# Mutations in a minibinder against a Chryseobacterium HxlR family regulator

The binder covers a surface built from helices, strands and a loop on its target, an HxlR family transcriptional regulator from Chryseobacterium. Charged, polar and nonpolar side chains lie close together across this patch.

Target sequence: MKENECPLYSSKIMLSIGDALEAVNGKWRIKIIAALLDEPKRFKQISNLIDGITDRMLSIELKKLEINLLVQRTSKYSSQAEYELTDHGRSLKPLIMELMNWGKLHREKVIGKQEVL

Starting sequence of the 88-residue binder: MKLILVIVFFMTDGSVIELEIDVNDVDSLVVREASSAEEVVKEYEESSVIVNVDDEDPKVSEAYDKVFSSVSEDDYDVVYDLFAVVED

A model of the two together, with the target as the first chain:
Amino acid sequence: MKENECPLYSSKIMLSIGDALEAVNGKWRIKIIAALLDEPKRFKQISNLIDGITDRMLSIELKKLEINLLVQRTSKYSSQAEYELTDHGRSLKPLIMELMNWGKLHREKVIGKQEVL
Amino acid sequence: MKLILVIVFFMTDGSVIELEIDVNDVDSLVVREASSAEEVVKEYEESSVIVNVDDEDPKVSEAYDKVFSSVSEDDYDVVYDLFAVVED
């Protein structure tokens, strides 16, 4: 039997949601994480995959993802260094998949049956 | 105390350049040739305090903007960045 919207549960739910948003909030962070789900990539490879991101925005967002322990570099000082997800960053895969699924449904709702997904 | 953004670019011609800017003084941009990113990072690690910048201060965004506008957008492959606290 559930405890019908206990104030303590509501406060804890909002704190957890806030923590998640702080880690992945923004126009670019989820897309960057998604771009790294299949393999590590160099800076320019990531930049080229995400429409509209500039290199300065990507550098800023990658730094924030590193600070949040979601992304790391495959080598510290190599000209061949790539960005990769940490184990913590990889744990976001189910969330990203659900976000993508909901995004498809949302587009169908807003645009209607013209979109075939 | 100054908060310095340091960005090292690996250029497509094989050169390595270091750009440094005081986050609170965007006219302070300095450009240097470097022998390697490792030596740049080691110098800062030995002479300053490397910090993580947690705030989304507009000045940090402006500092990144200034640095990236000073290099040609397709002339590099790899970027390293760090923040260092340095004494005046």
């Amino acid at each position: 039997m559930k405890e019908n919207e206990c104030p303590l549960y509501s406060s804890k739910i909002m704190l957890s949601i806030g923590d998640a948003l702080e880690a992945v909030n923004g126009k670019w962070r989820i897309k960057i994480i998604a771009a790294l789900l299949d393999e590590p990539k160099r800076f320019k490879q990531i930049s080229n995959l995400i429409d509209g991101i500039t290199d300065r925005m990507l550098s800023i967002e990658l730094k924030k993802l590193e600070i949040n322990l979601l992304v790391q570099r495959t080598s510290k000082y190599s000209s061949q260094a790539e960005y990769e997800l940490t184990d913590h960053g990889r744990s976001l895969k189910p969330l990203i998949m659900e976000l993508m699924n909901w995004g498809k449904l949302h587009r169908e709702k807003v645009i209607g049956k013209q979109e075939v997904l | 105390m100054k908060l310095i953004l340091v960005i090292v670019f690996f250029m497509t011609d094989g050169s390595v350049i270091e750009l440094e800017i005081d986050v609170n003084d965007v006219d302070s941009l300095v450009v240097r040739e470097a022998s390697s990113a490792e030596e740049v990072v080691k110098e800062y690690e030995e002479s300053s305090v490397i910090v993580n910048v947690d705030d989304e201060d507009p000045k940090v965004s402006e500092a990144y903007d200034k640095v990236f506008s000073s290099v040609s957008e397709d002339d590099y492959d790899v970027v390293y960045d760090l923040f260092a606290v340095v004494e005046d």

All structures here are predicted, and each change in binding is a computational judgment of those structures rather than a measurement. Every variant is compared with the parent sequence, meaning the best design so far, and its mutations carry forward only if it improves on that parent. The first parent is the starting design, which the model cannot place reliably on the target.

## D81->P

Were the binder to take on D81->P, the predicted result would be essentially no change in binding. The original aspartate, in the binder's fourth strand, has no dependable contacts for comparison, while the proline just grazes target S59 and K63. Proline removes a charge but usually suits strands poorly, so the two effects may offset each other.

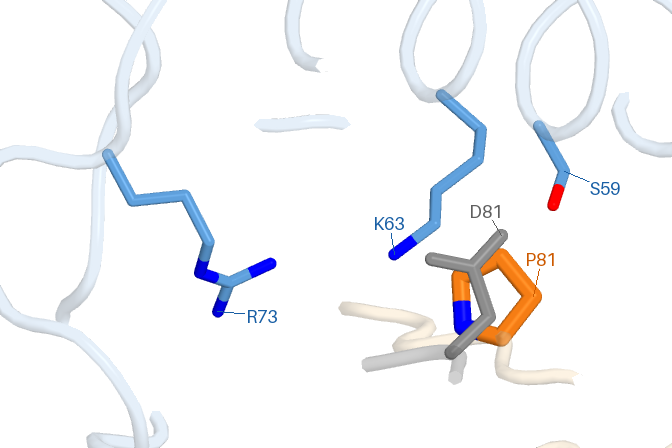
Binder mutation D81->P, with the old side chain in gray, the new one in orange, and target S59, K63 and R73 in blue. These views use one predicted model apiece and draw its polar contacts as dashes; some don't hold up in repeat predictions, and the text doesn't count them.

## Y80->R

For binding to the target, Y80->R is predicted to be harmful. It replaces an aromatic ring in the fourth strand with a positively charged side chain. Repulsion from the target's lysines and arginines is conceivable, but neither version docks clearly enough to show it.

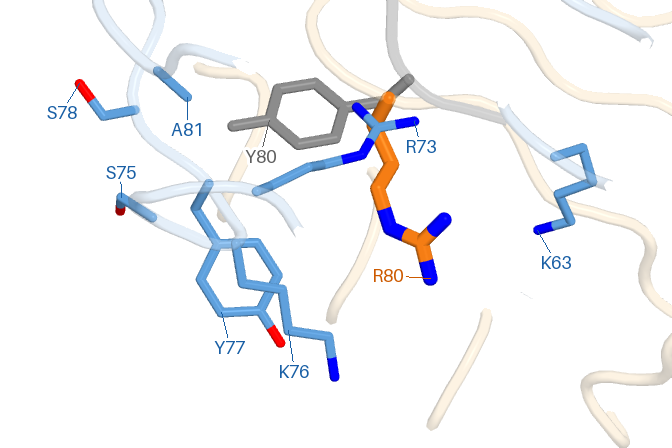
Binder mutation Y80->R, shown with target residues including K63, R73, K76 and Y77.

## V41->I

In the model, V41->I likely makes the binder neither tighter nor looser than the parent sequence. The isoleucine, in the first helix, rests against target Y77, whereas the valine's placement is uncertain. An aliphatic group is a reasonable partner for a tyrosine ring, but the extra carbon brings no evident advantage.

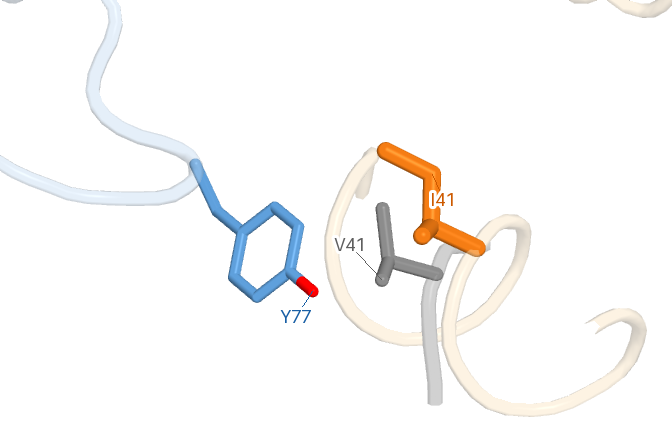
Binder mutation V41->I, shown with target Y77.

## Y80->S

The model's output for Y80->S is about the same binding to the target. The binder's position stays unresolved with either residue in the fourth strand. Since the small, neutral serine is tolerated, the setback with arginine probably reflects what arginine adds more than the loss of the ring.

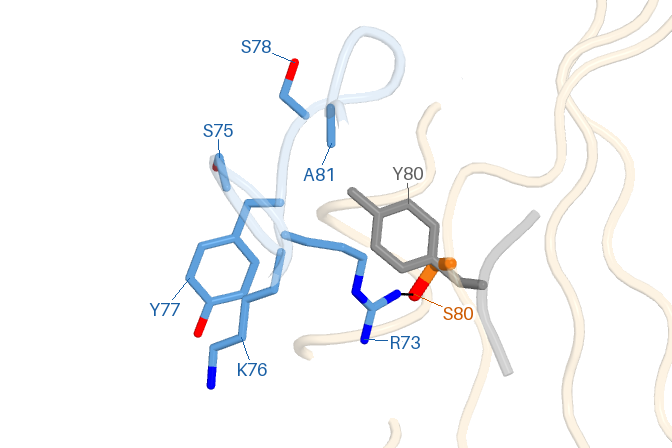
Binder mutation Y80->S, shown with target residues including R73, K76 and Y77.

## A37->V

With A37->V, the expected result would be no real change in binding. Valine adds a little branched, nonpolar bulk to the first helix. No trustworthy contacts emerge before or after, and alanine stays.

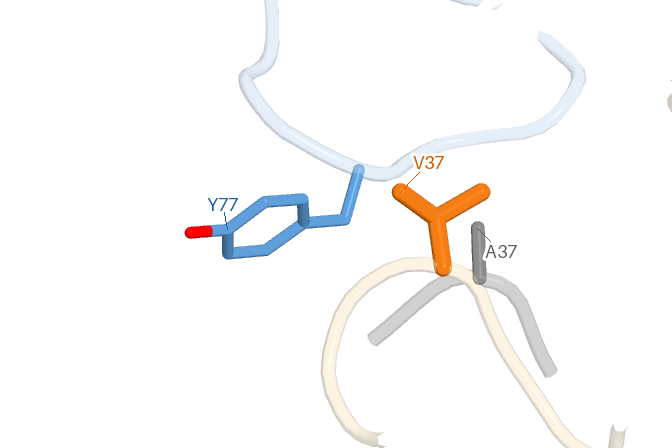
Binder mutation A37->V, shown with target Y77.

## E38->K and N52->D

For predicted binding, the pairing of E38->K and N52->D is inconsequential. One reverses a charge in the first helix, and the other adds a negative charge to a loop. With no settled binding arrangement on either side of the change, two neutral mutations cannot be told from two that cancel.

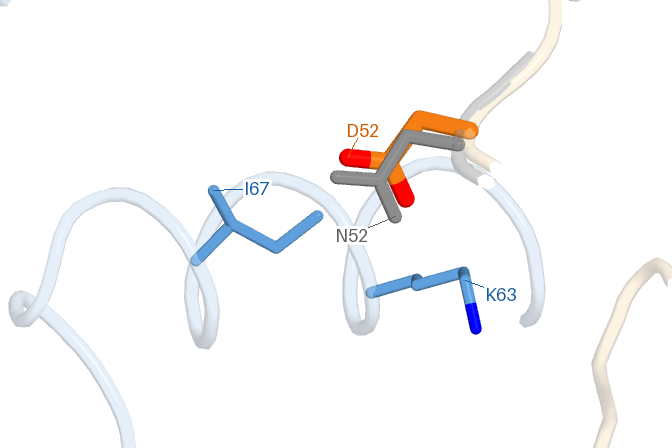
Binder mutation N52->D, with the old binder laid onto the new pose and target K63 and I67 drawn.

## A37->Y

According to the model, A37->Y likely gives a looser binder than the parent sequence. This first-helix position accepts valine, so a large ring may exceed the room available. That is an inference from size alone, as the placement of both alanine and tyrosine is in doubt.

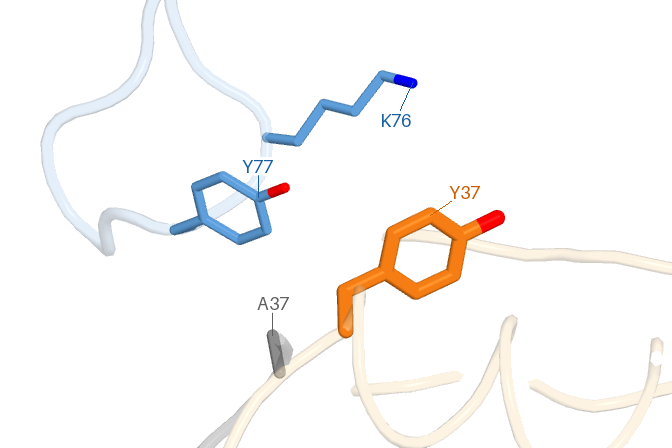
Binder mutation A37->Y, shown with target K76 and Y77.

## Y64->K and Y76->R

For Y64->K with Y76->R, the model reports impaired binding. Two binder tyrosines, in the second helix and a loop respectively, give way to flexible, positively charged residues. Lost aromatic surface or added charge could be responsible, but there are no reliable contacts to consult, and neither mutation can be blamed alone.

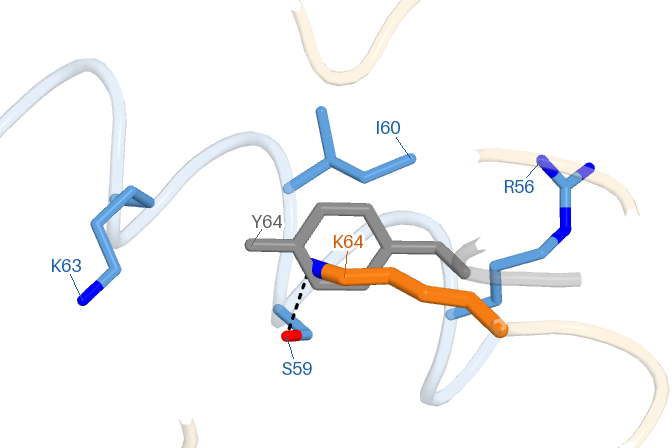
Binder mutation Y64->K, shown with target R56, S59, I60 and K63.

## Y64->F and D81->L

Were the binder to adopt Y64->F and D81->L, the predicted result would be an improvement in binding. Where the parent has no clear position, this variant sets F64 of its second helix against target R56 and I60, and L81 of its fourth strand against target S59 and K63.

Both mutations remove polar groups, which plausibly suits a patch formed partly by isoleucine and the hydrocarbon stems of arginine and lysine. The credit belongs to the pair, and both enter the parent sequence.

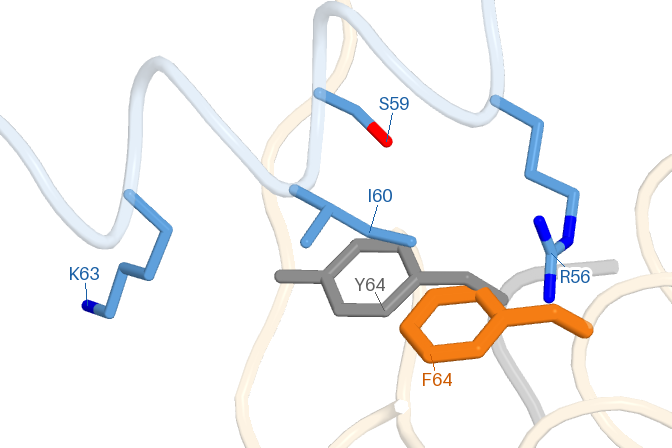
Binder mutation Y64->F, shown with target R56, S59, I60 and K63.

## F10->D and D65->W

Together, F10->D and D65->W are computed to harm binding. In the parent, F10 of the first strand lies against target loop residues S78 and S79, and D65 of the second helix forms a salt bridge with target R56. The variant gives up both the ring and that charge pair, and it no longer docks convincingly. Either loss could account for the decline.

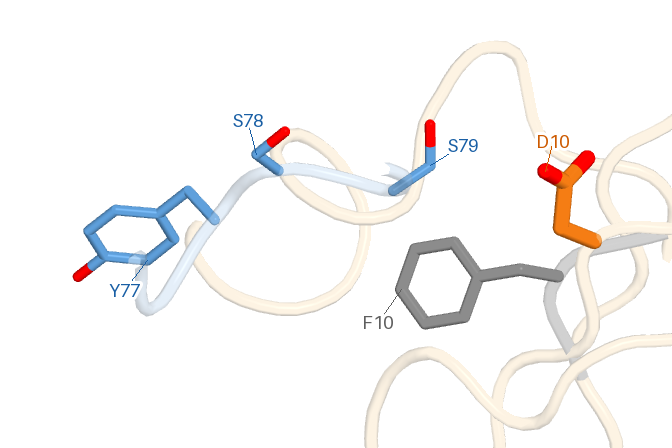
Binder mutation F10->D, shown with target Y77, S78 and S79.

## F68->H

F68->H is predicted to make the binder far looser than the parent sequence. The phenylalanine, in the second helix, presses against target D55 and R56, but with histidine the binder's placement becomes uncertain. Histidine is smaller and more polar, which suggests that this site needs a broad nonpolar face and that a ring alone is insufficient.

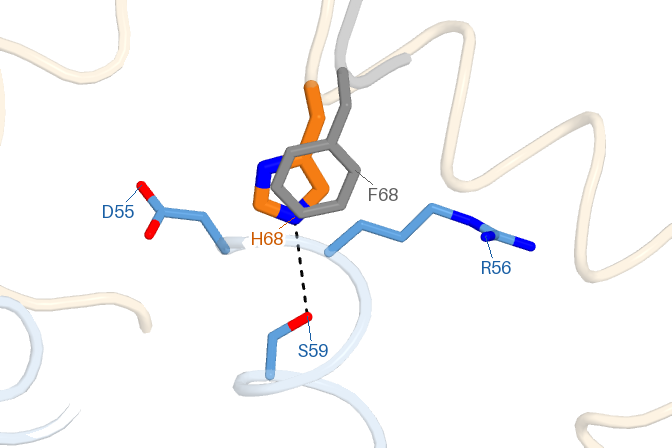
Binder mutation F68->H, shown with target D55, R56 and S59.

## F64->Q

The model's output for F64->Q is impaired binding to the target. The second-helix ring that covers target R56 and I60 becomes a flexible amide, and the complex loses its defined arrangement. This single mutation supports a role for nonpolar packing at binder position 64, although it does not show that phenylalanine beats the original tyrosine.

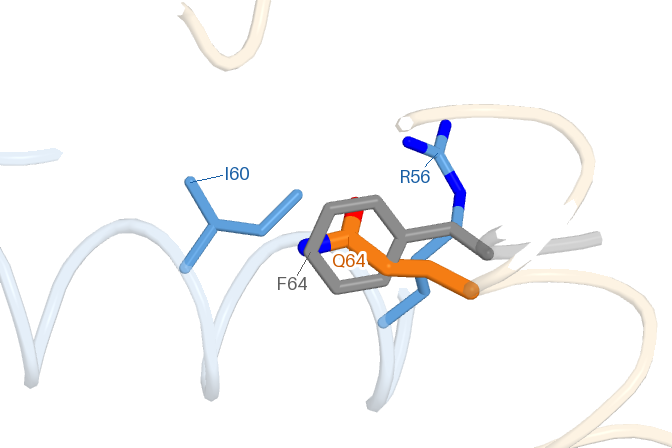
Binder mutation F64->Q, shown with target R56 and I60.

## F68->M

If the binder took on F68->M, the expected result would be a loss of binding strength. The ring's contacts with target D55 and R56 give way to an unresolved interface. Methionine costs less than histidine, perhaps because it remains nonpolar, but its flexible chain appears to be an incomplete substitute for a flat ring.

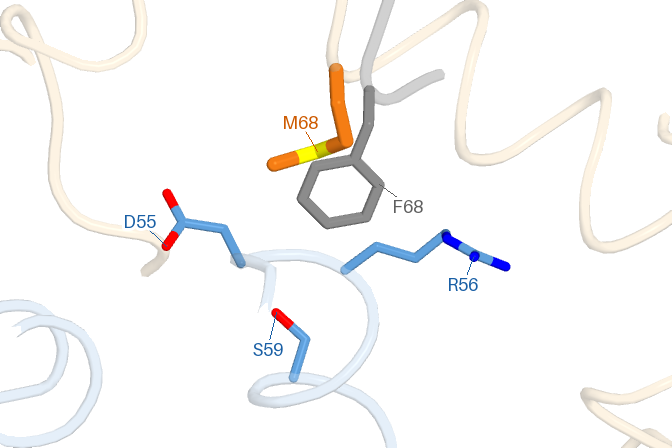
Binder mutation F68->M, shown with target D55, R56 and S59.

## A37->F and L81->R

For modelled binding, A37->F with L81->R is very harmful. In the parent, A37 of the first helix only brushes target Y77, while L81 of the fourth strand leans on target S59 and K63. The variant cannot be placed with confidence. Arginine could repel target K63, and phenylalanine could crowd target Y77, echoing A37->Y, but their shares cannot be separated.

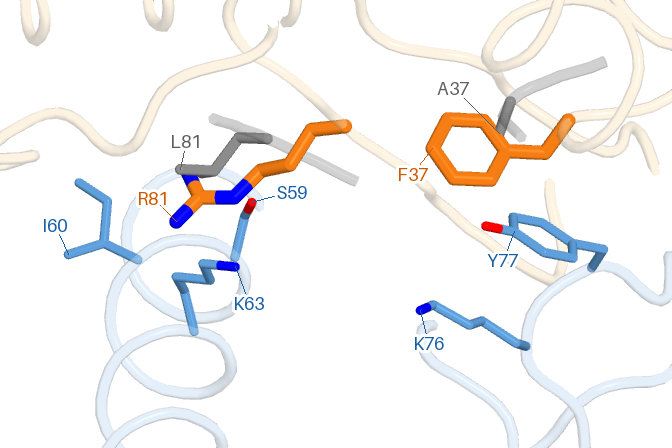
Binder mutations L81->R and A37->F, shown with target S59, I60, K63, K76 and Y77.

## V79->A

By the model's estimate, V79->A makes the binder far tighter than the parent sequence. This fourth-strand residue touches target F43 as either valine or alanine, but its backbone hydrogen bond moves from target Y83 to target S59.

Other contacts change too. Binder I50 gains packing with target I67, and binder V78 with target F43, while binder L81 leaves target S59. Binder D55 also approaches the like-charged target E61, a possible cost. The smaller side chain may let the strand settle differently and improve the overall fit. V79->A joins the parent sequence.

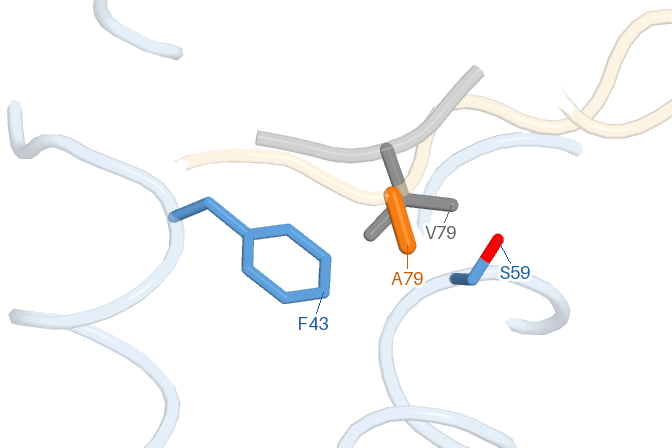
Binder mutation V79->A, shown with target F43 and S59.

## F10->E

For F10->E, the model reports severely impaired binding. The first-strand ring that rests on target S78 and S79 becomes a carboxylate, and no dependable binding arrangement remains. Both acidic replacements tried here occur in poorer variants, and this one isolates the position. The target loop probably favors a nonpolar partner, though the ring may also support the binder's own fold.

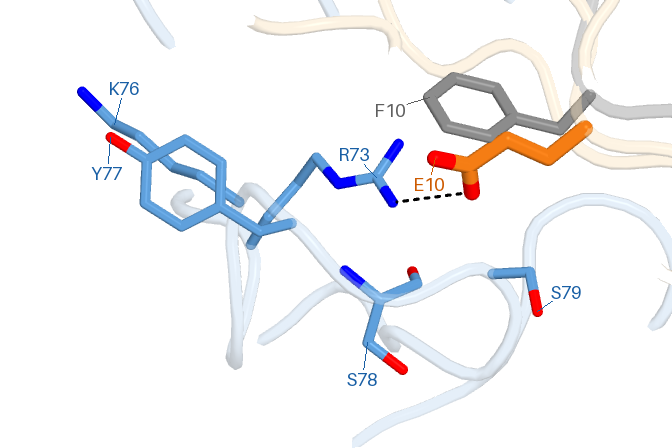
Binder mutation F10->E, shown with target residues including Y77, S78 and S79.

## V78->D

Were the binder to take on V78->D, the predicted result would be stronger binding. The valine, in the fourth strand, contacts target F43 and S79. Aspartate keeps F43 and leaves S79, forms a salt bridge with target R73, and both touches and hydrogen-bonds to target Y83. Neighboring binder A79 loses its contact with target F43.

An acid likely suits this spot because a positive charge and a hydrogen-bond donor are both within reach. V78->D is carried forward.

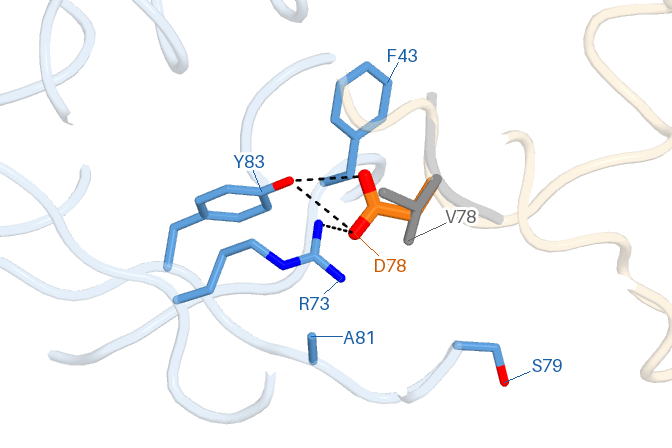
Binder mutation V78->D, shown with target F43, R73, S79, A81 and Y83.

## Y64->F, V78->D, V79->A and D81->L combined

The best design overall carries these four mutations. It has a confidently modelled interface and is predicted to bind far better than the starting design.

Final sequence: MKLILVIVFFMTDGSVIELEIDVNDVDSLVVREASSAEEVVKEYEESSVIVNVDDEDPKVSEAFDKVFSSVSEDDYDDAYLLFAVVED

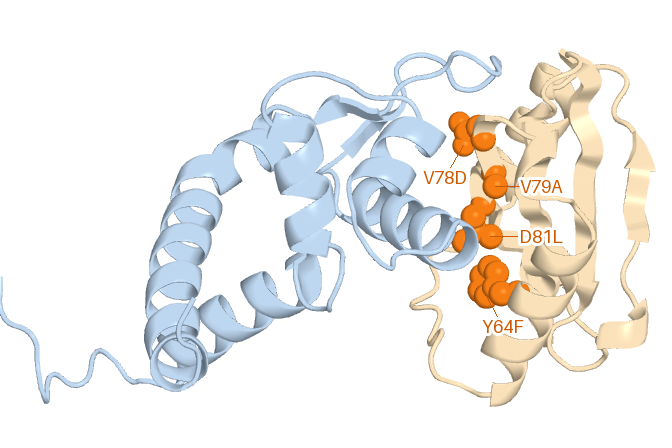
The whole final complex, with the target in pale blue, the binder in pale orange, and side chains that differ from the start as orange spheres.

## What this target wants from a binder

The predictions favor nonpolar rings on the binder's second helix, with F64 against target R56 and I60, and F68 against target D55 and R56. Binder D65 and S61 add a salt bridge and hydrogen bonding to the same arginine, though neither is tested alone. At the target loop spanning Y77 to S79, the model prefers phenylalanine at binder position 10, with a small residue at position 37.

Along the binder's fourth strand, the favored pattern is aspartate at 78 for target R73 and Y83, a small alanine at 79, and leucine at 81 against target I60 and K63. Support for the leucine comes only from paired mutations. Binder Y80 hydrogen-bonds to target K63 and E66 in the final model, although serine is tolerated there in the starting design.

The predictions argue against an acid at binder position 10, polar or flexible replacements for the rings at 64 and 68, a bulky aromatic at 37, and arginine at 80 and possibly 81. They favor added charge where it meets a complementary partner, as at position 78, with the surrounding nonpolar packing largely preserved.